The target is bacteriohemerythrin.

Target sequence: MKNPVFIVWNDKYSVGNDDLDGHHKAIISIINDLYSAIQQQSADSNLKVLLDRLIKYTIYHFKYEEALMEKHSYPGLADHKIVHAQMVKKTTELVNQANNATMYHKDDVASSSMTFLKKWWLDHICVIDVKYKPFLGV

Starting binder sequence: ESPAERMTRLFDRLMDAAERLARSKSSSSRKRAEPISAAIDRILEAAGSVNEETVDSYEELVERILN

The predicted pose of the binder on its target:
Amino acid sequence: MKNPVFIVWNDKYSVGNDDLDGHHKAIISIINDLYSAIQQQSADSNLKVLLDRLIKYTIYHFKYEEALMEKHSYPGLADHKIVHAQMVKKTTELVNQANNATMYHKDDVASSSMTFLKKWWLDHICVIDVKYKPFLGV
Amino acid sequence: ESPAERMTRLFDRLMDAAERLARSKSSSSRKRAEPISAAIDRILEAAGSVNEETVDSYEELVERILN
Repeated sequence: MKNPVFIVWNDKYSVGNDDLDGHHKAIISIINDLYSAIQQQSADSNLKVLLDRLIKYTIYHFKYEEALMEKHSYPGLADHKIVHAQMVKKTTELVNQANNATMYHKDDVASSSMTFLKKWWLDHICVIDVKYKPFLGV
Repeated sequence: ESPAERMTRLFDRLMDAAERLARSKSSSSRKRAEPISAAIDRILEAAGSVNEETVDSYEELVERILN
């Protein structure tokens, strides 16, 4: 039995570090759970729980990743931190929208939010994070 | 299991407990939620210093809070 998943992990998404790959897989899993909950028309309290988990895991992961980049003297760290800060801000906005949602949030806001999360994380991992691979000793 | 994997597991356990308590409205649940929320915040602040020593310390804390 196959359940369609919103984001399917591909080994090409690997950044060559098992801990960072584990974080990326966990974030993808939370996004897939959020997508599934929206498709099942879950209660707003469940969506808020998943979004809260997403933002907190995102902050945890970014701080870990930035520390690792700093330890290895990755020259793009400052620019990478800017991208991370913008994502934290945007993810926080999604949490706030869910907390203050009107009847439209499940139709329009939910759809655009899921599209944004998928594109951002896959682009970030595949285009932005890949640049630090040579510096992490791979 | 690496320190990073151990810390992630502790984070997940704390998040799961916090979510269960958030569904309750009793004052007892709110009091139990306070140390869990504080531990989550400490783990977020410690994300840049994950090593065996810090993870051992947080594992002891989480066991006291949740068990």

All structures and binding outcomes here are computed predictions, with no laboratory measurement behind them.

The first variant is p.Ser2Asn+p.Met7Trp. In the starting binder, which serves as the baseline, loop residue Ser2 hydrogen-bonds to target Asp19, and Met7 in helix 1 rests against target Tyr60. The predicted effect is strongly negative. No reliable bound arrangement emerges; the bulky tryptophan may crowd Tyr60, but either swap could be responsible.

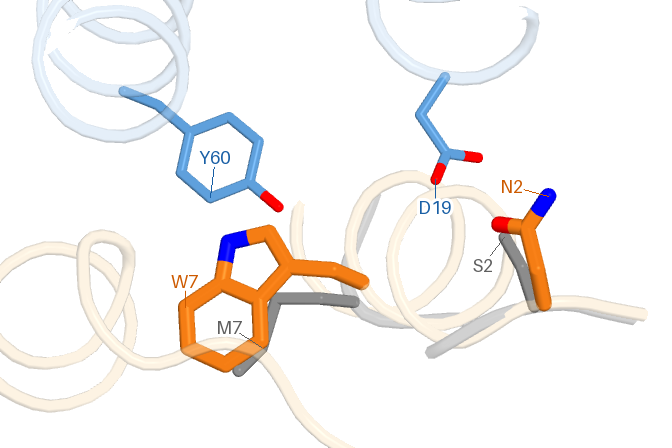
The p.Ser2Asn+p.Met7Trp variant is overlaid on the baseline pose near target Asp19 and Tyr60, with old side chains gray, new ones orange and target residues blue. The close-ups each come from a single predicted structure, whose polar contacts are dashed; only those that persist from model to model count as bonds in the text.

In helix 2, p.Glu45Arg+p.Ala47Trp replaces a glutamate that forms a salt bridge with target Lys63 and an alanine tucked against target Tyr60 and Lys63. This variant underperforms badly in silico, and its placement is uncertain. Charge repulsion from Lys63 and a lack of room for tryptophan are both plausible causes.

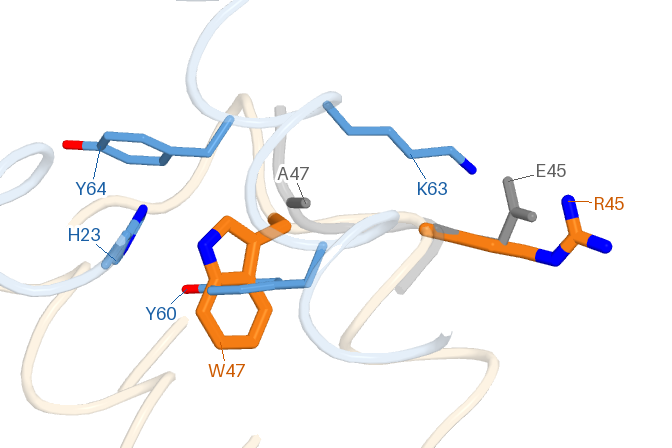
The p.Glu45Arg+p.Ala47Trp variant is overlaid on the baseline pose by target His23, Tyr60, Lys63 and Tyr64.

Variant p.Phe11Leu+p.Val50Ala shrinks Phe11, which lies in helix 1 against target Lys56 and Tyr57, and Val50, a loop residue touching target Tyr64. It is expected to be a much weaker binder. The complex cannot be modelled reliably, perhaps because both swaps remove nonpolar surface from the interface.

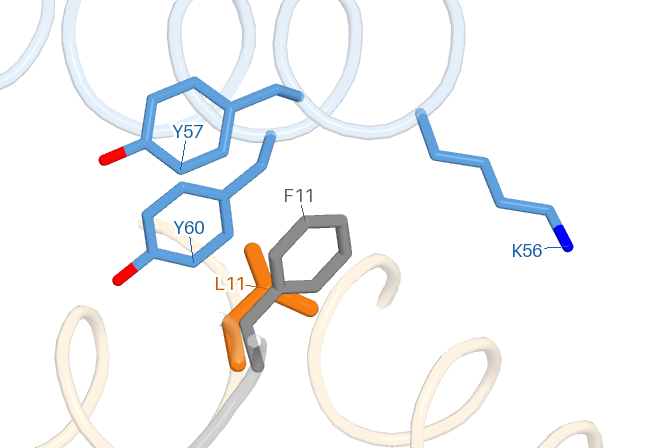
The p.Phe11Leu swap is shown with target Lys56, Tyr57 and Tyr60.

The single swap p.Asp16Ser removes a helix 1 carboxylate that pairs with target Arg53. The predicted effect is about neutral, and the baseline keeps Asp16. Serine hydrogen-bonds to the same arginine, which suggests that an uncharged polar contact can stand in for this salt bridge.

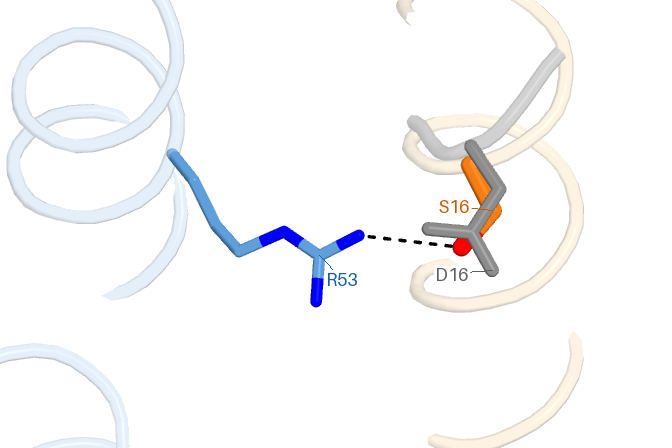
The p.Asp16Ser swap appears beside target Arg53.

With p.Phe11Ile+p.Met15Leu, the changes fall on the ring that meets target Lys56 and Tyr57 and, one helical turn along, the methionine lying against target Arg53 and Lys56. The variant is far inferior by the score. It has no dependable pose to interpret, though branched isoleucine may be a poor substitute for a flat ring. The two effects cannot be separated.

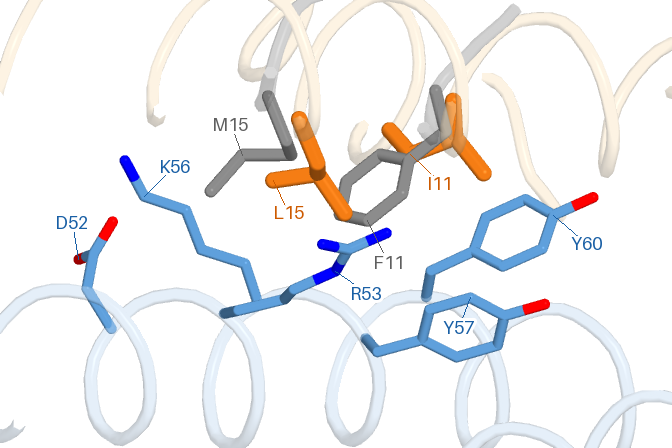
Target Asp52, Arg53, Lys56, Tyr57 and Tyr60 are drawn around p.Phe11Ile+p.Met15Leu.

Variant p.Phe11Gln+p.Ala47Pro alters both contact helices, at Phe11 beside target Lys56 and Tyr57 and at Ala47 beside target Tyr60 and Lys63. Much weaker binding is expected, and the binder's position is unresolved. Glutamine brings a polar amide into a packing site and proline can distort a helix, so either could do harm.

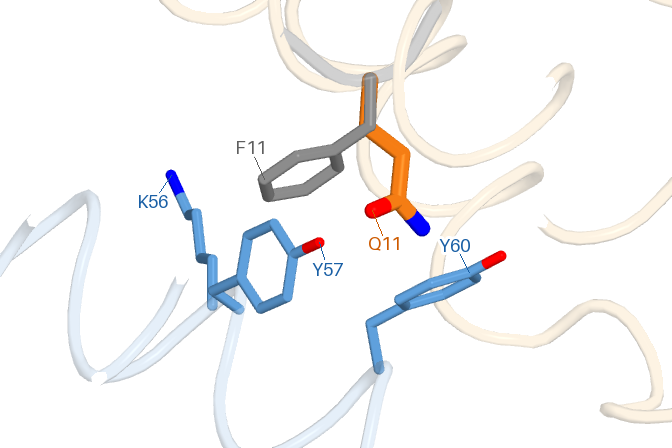
The p.Phe11Gln swap is superimposed on the baseline pose with target Lys56, Tyr57 and Tyr60.

Next, p.Ser2Asp+p.Phe11Trp changes the serine bonded to target Asp19 and enlarges the ring against target Lys56 and Tyr57. In silico it underperforms by a wide margin, giving no trustworthy complex. The new aspartate may repel Asp19, and the indole may not fit the space that phenylalanine fills.

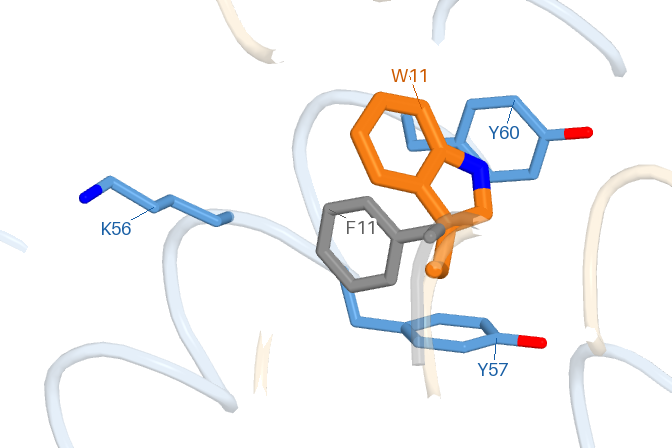
Target Lys56, Tyr57 and Tyr60 accompany p.Phe11Trp, overlaid on the baseline pose.

Variant p.Phe11Val+p.Arg23Ala shortens two helix 1 residues: Phe11, against target Lys56 and Tyr57, and Arg23, which only grazes target Asn46 and Val49. By the score it is greatly inferior. No clear binding mode is found. Loss of the more closely packed phenylalanine seems the likelier cause, though the pair does not isolate it.

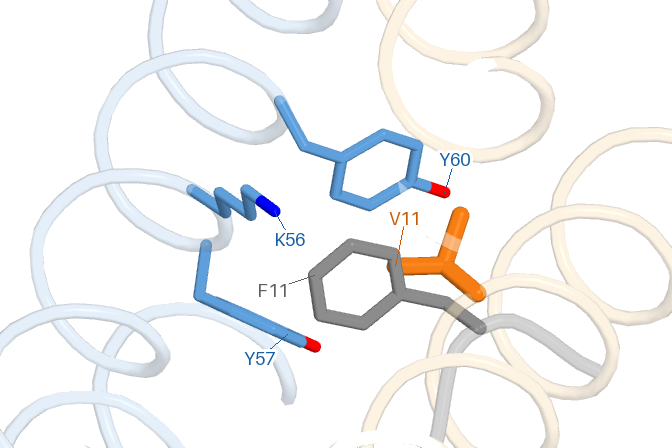
The p.Phe11Val swap is seen near target Lys56, Tyr57 and Tyr60.

On its own, p.Met15Glu puts an acid where methionine lies along target Arg53 and Lys56. The predicted effect is sharply negative, and the binder cannot be placed with confidence. Although both target residues are positive, this site probably depends on nonpolar contact with their hydrocarbon stems, which a carboxylate supplies poorly.

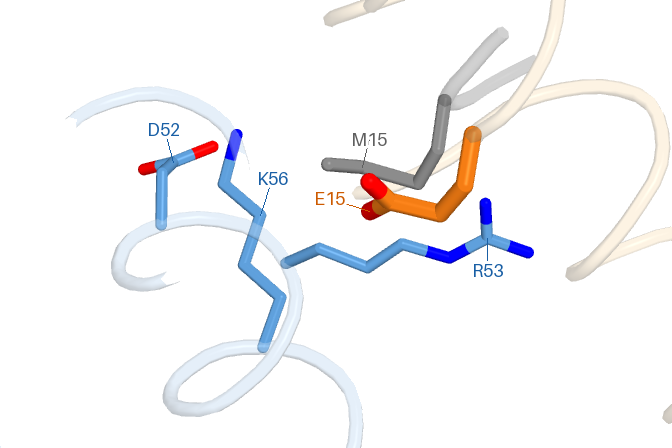
The p.Met15Glu swap is shown with target Asp52, Arg53 and Lys56.

Variant p.Phe11Ile+p.Glu19Arg replaces the ring on target Lys56 and Tyr57 along with Glu19 of helix 1, which touches target Val49 and forms a salt bridge with target Arg53. It is expected to bind far more weakly. The pose is too uncertain to read, but repulsion between the arginines could add to the loss of the ring.

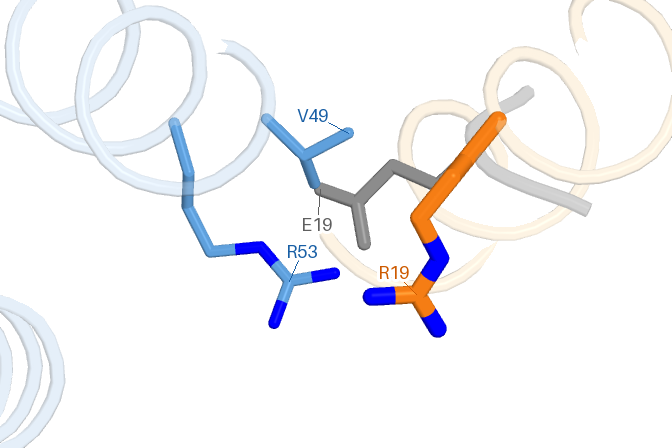
Target Val49 and Arg53 are drawn beside p.Glu19Arg.

Taken alone, p.Phe11Gln changes only the side chain resting on target Lys56 and Tyr57. The variant underperforms severely in silico and has no reliable docking position. This swap is thus enough to undo the predicted interface, probably because a flexible amide cannot reproduce the ring's packing.

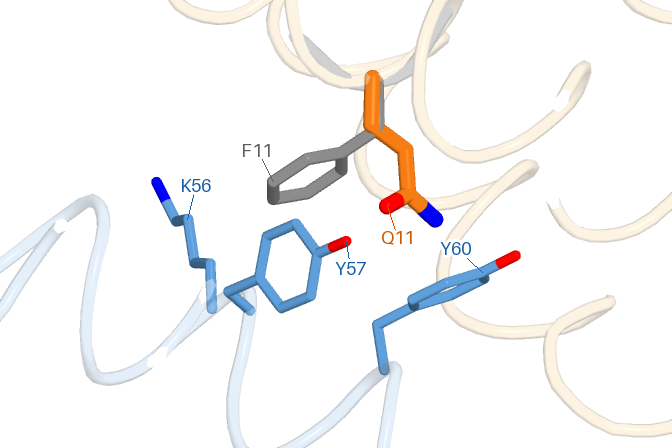
The lone p.Phe11Gln swap is overlaid on the baseline pose with target Lys56, Tyr57 and Tyr60.

Variant p.Glu5Ser+p.Asp12Gln neutralizes two helix 1 acids: Glu5, close to the like charge of target Asp19, and Asp12, salt-bridged to target Arg53. It is superior by the score and becomes the baseline. Ser5 only brushes Asp19, while Gln12 lies against target Tyr57 and hydrogen-bonds to it. Binder Thr8 gains packing on target Tyr60, binder Leu44 reaches target Ile59, and a backbone hydrogen bond links binder Met15 with target Arg53. Relief of repulsion and the new tyrosine contact may both contribute.

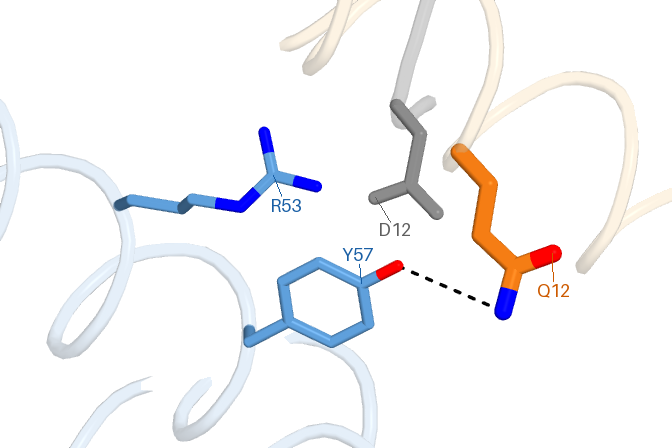
The p.Asp12Gln swap appears with target Arg53 and Tyr57.

In this baseline, binder Arg23 hydrogen-bonds to target Asn46, and p.Arg23Asn shortens that side chain. The predicted effect is negative. Asn23 makes only marginal contact with target Val49, and the backbone bond between binder Met15 and target Arg53 disappears. Asparagine probably lacks the reach to hold this edge of the interface.

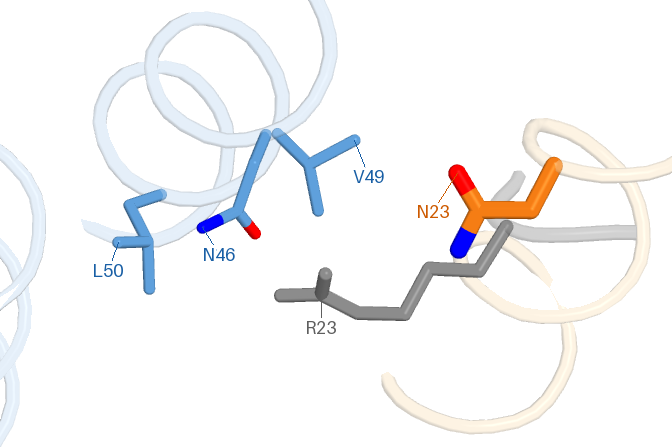
Target Asn46, Val49 and Leu50 are shown near p.Arg23Asn.

The swap p.Ile40Trp enlarges a helix 2 residue that scarcely reaches target Lys56. The result is expected to be a weaker binder. Trp40 does pack against target Lys56 and Tyr60, and binder Ser2 and Ala4 gain contacts with target Asp19. However, binder Thr8 trades its hydrogen bonds with target His23 and Tyr60 for bonding to target Tyr57. The added bulk seems to shift the binder at a cost that the new packing does not repay.

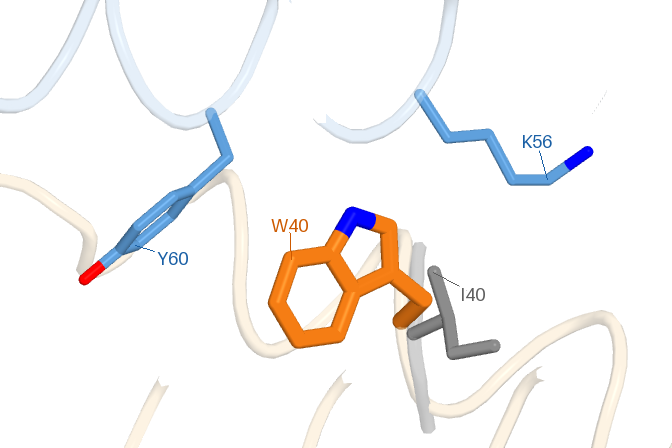
The p.Ile40Trp swap is seen with target Lys56 and Tyr60.

Variant p.Phe11Thr+p.Leu44Phe removes a ring from helix 1, where Phe11 now meets target Tyr57 and Tyr60, and adds one to helix 2, where Leu44 contacts target Lys56, Ile59 and Tyr60. It is far inferior by the score, with no convincing pose. The new ring apparently cannot make up for the old one and may itself cause crowding.

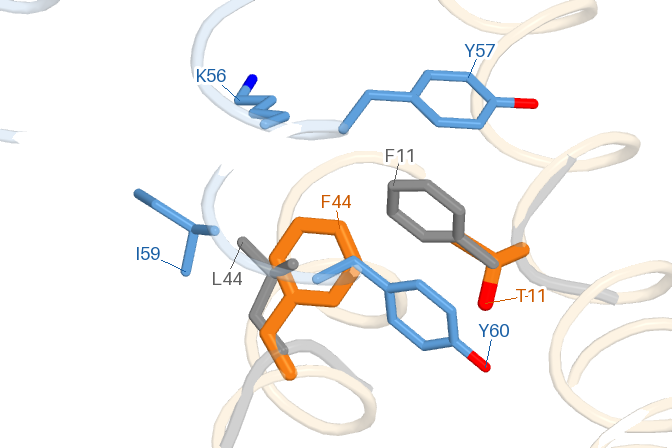
The p.Phe11Thr+p.Leu44Phe variant is overlaid on the baseline pose by target Lys56, Tyr57, Ile59 and Tyr60.

In p.Phe11Tyr+p.Ala47Pro, the ring against target Tyr57 and Tyr60 gains a hydroxyl, and the alanine against target Tyr60 and Lys63 becomes proline. The predicted effect is heavily negative, leaving the bound geometry unclear. The hydroxyl may be hard to bury, but proline could account for the result by disturbing helix 2.

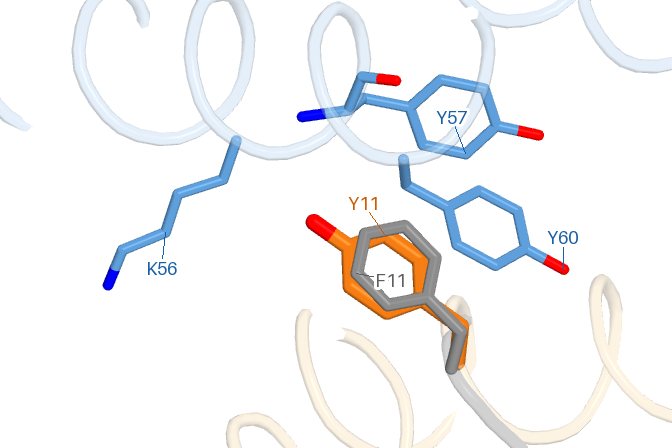
The p.Phe11Tyr swap is drawn with target Lys56, Tyr57 and Tyr60.

Variant p.Phe11Met+p.Gln12Ser changes neighbors that both touch target Tyr57, with Phe11 also meeting target Tyr60 and Gln12 supplying a hydrogen bond. It underperforms greatly in silico. Met11 hardly reaches Tyr60, and Ser12 only skims target Arg53 and Tyr57. Binder Thr8 loses its packing and hydrogen bonds with Tyr60. New contacts from binder Ala4 to target Asp19 and binder Val50 to target Tyr64 apparently cannot offset a loosened center.

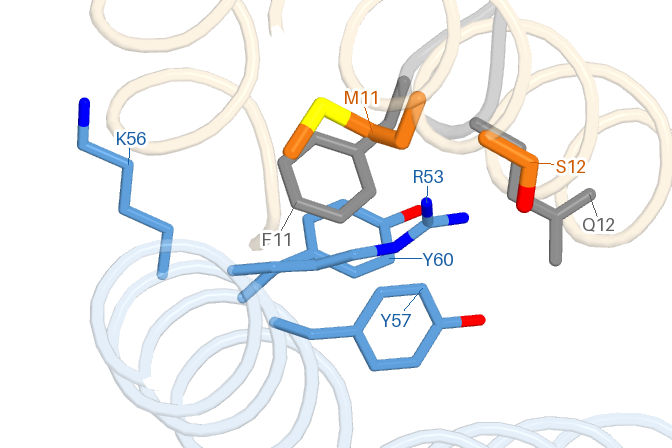
Target Arg53, Lys56, Tyr57 and Tyr60 appear around p.Phe11Met+p.Gln12Ser.

Near the start of helix 1, p.Ala4Gly removes a methyl group that rests on target Tyr64. This variant is expected to be a stronger binder and is carried forward as the baseline. Gly4 lightly touches target Asp19, Tyr60 and Tyr64, and the backbone bond between binder Met15 and target Arg53 is lost. These contacts do not explain the gain.

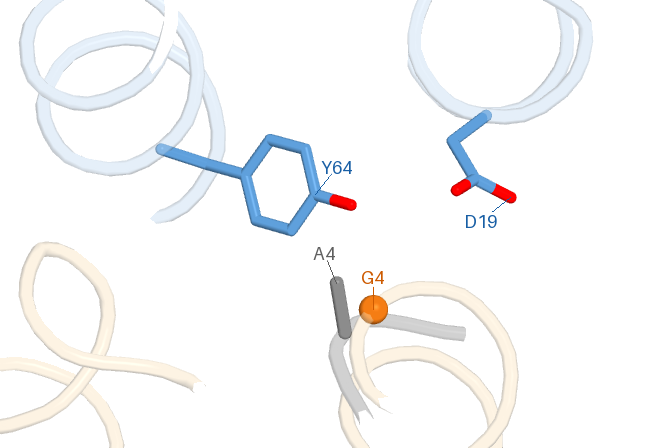
The p.Ala4Gly swap is shown beside target Asp19 and Tyr64.

Variant p.Met15Leu+p.Glu53Arg changes the methionine against target Arg53 and Lys56, together with the binder's own Glu53, a helix 3 residue with no consistent target contact. It outperforms the baseline in silico, and both swaps are kept. Leu15 retains methionine's partners and adds target Tyr57, while the binder's new arginine also lacks steady contact. Binder Glu19, Arg23 and Ile40 gain packing against target Arg53, Val49 and Lys56, respectively. Leucine may fit this site more snugly, which would point to p.Phe11Ile as the problem in their earlier pairing, but an indirect effect of the charge reversal cannot be excluded.

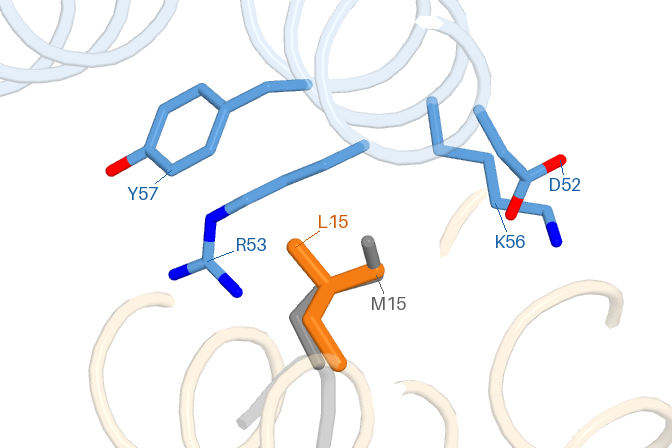
The p.Met15Leu swap is drawn with target Asp52, Arg53, Lys56 and Tyr57.

The best design overall carries p.Ala4Gly+p.Glu5Ser+p.Asp12Gln+p.Met15Leu+p.Glu53Arg. It is far superior to the starting binder by the score, and its interface is predicted with confidence.

Final binder sequence: ESPGSRMTRLFQRLLDAAERLARSKSSSSRKRAEPISAAIDRILEAAGSVNERTVDSYEELVERILN

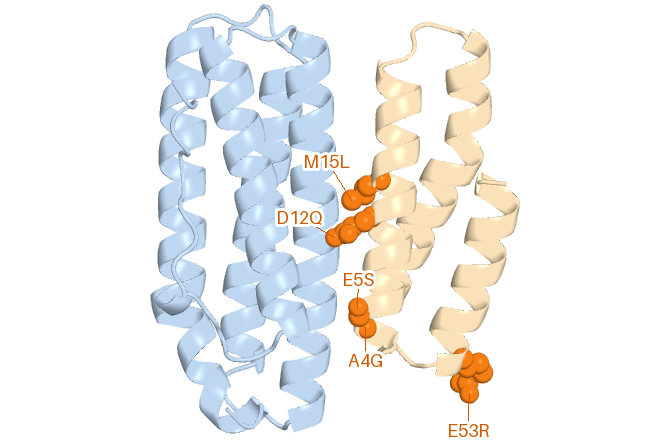
The whole final complex shows the target in pale blue, the binder in pale orange and the side chains that differ from the start as orange spheres.

The predictions favor a binder that fits closely around target Tyr57 and Tyr60 and the stems of target Arg53 and Lys56. Phenylalanine at binder position 11 appears central: every variant replacing it fares much worse, although only glutamine is tested alone. Position 15 suits a nonpolar residue such as leucine or methionine. Binder Met7, Ile43, Leu44 and Ala47 surround target Tyr60, and binder Val50 covers target Tyr64. Glycine is preferred to alanine at position 4, for reasons that remain unclear.

The favored polar contacts run from binder Thr8 to target His23 and Tyr60, from binder Gln12 to target Tyr57, and from the long binder Arg23 to target Asn46. Acids at binder positions 16 and 19 pair with target Arg53, though serine does about as well at 16, and binder Glu45 pairs with target Lys63.

The predictions argue against glutamate at binder position 15, a short amide at 23 and tryptophan at 40. With less certainty, because the evidence comes from paired swaps, they also discourage acids near target Asp19, arginine at binder positions 19 and 45, large rings at 7, 44 and 47, and proline at 47.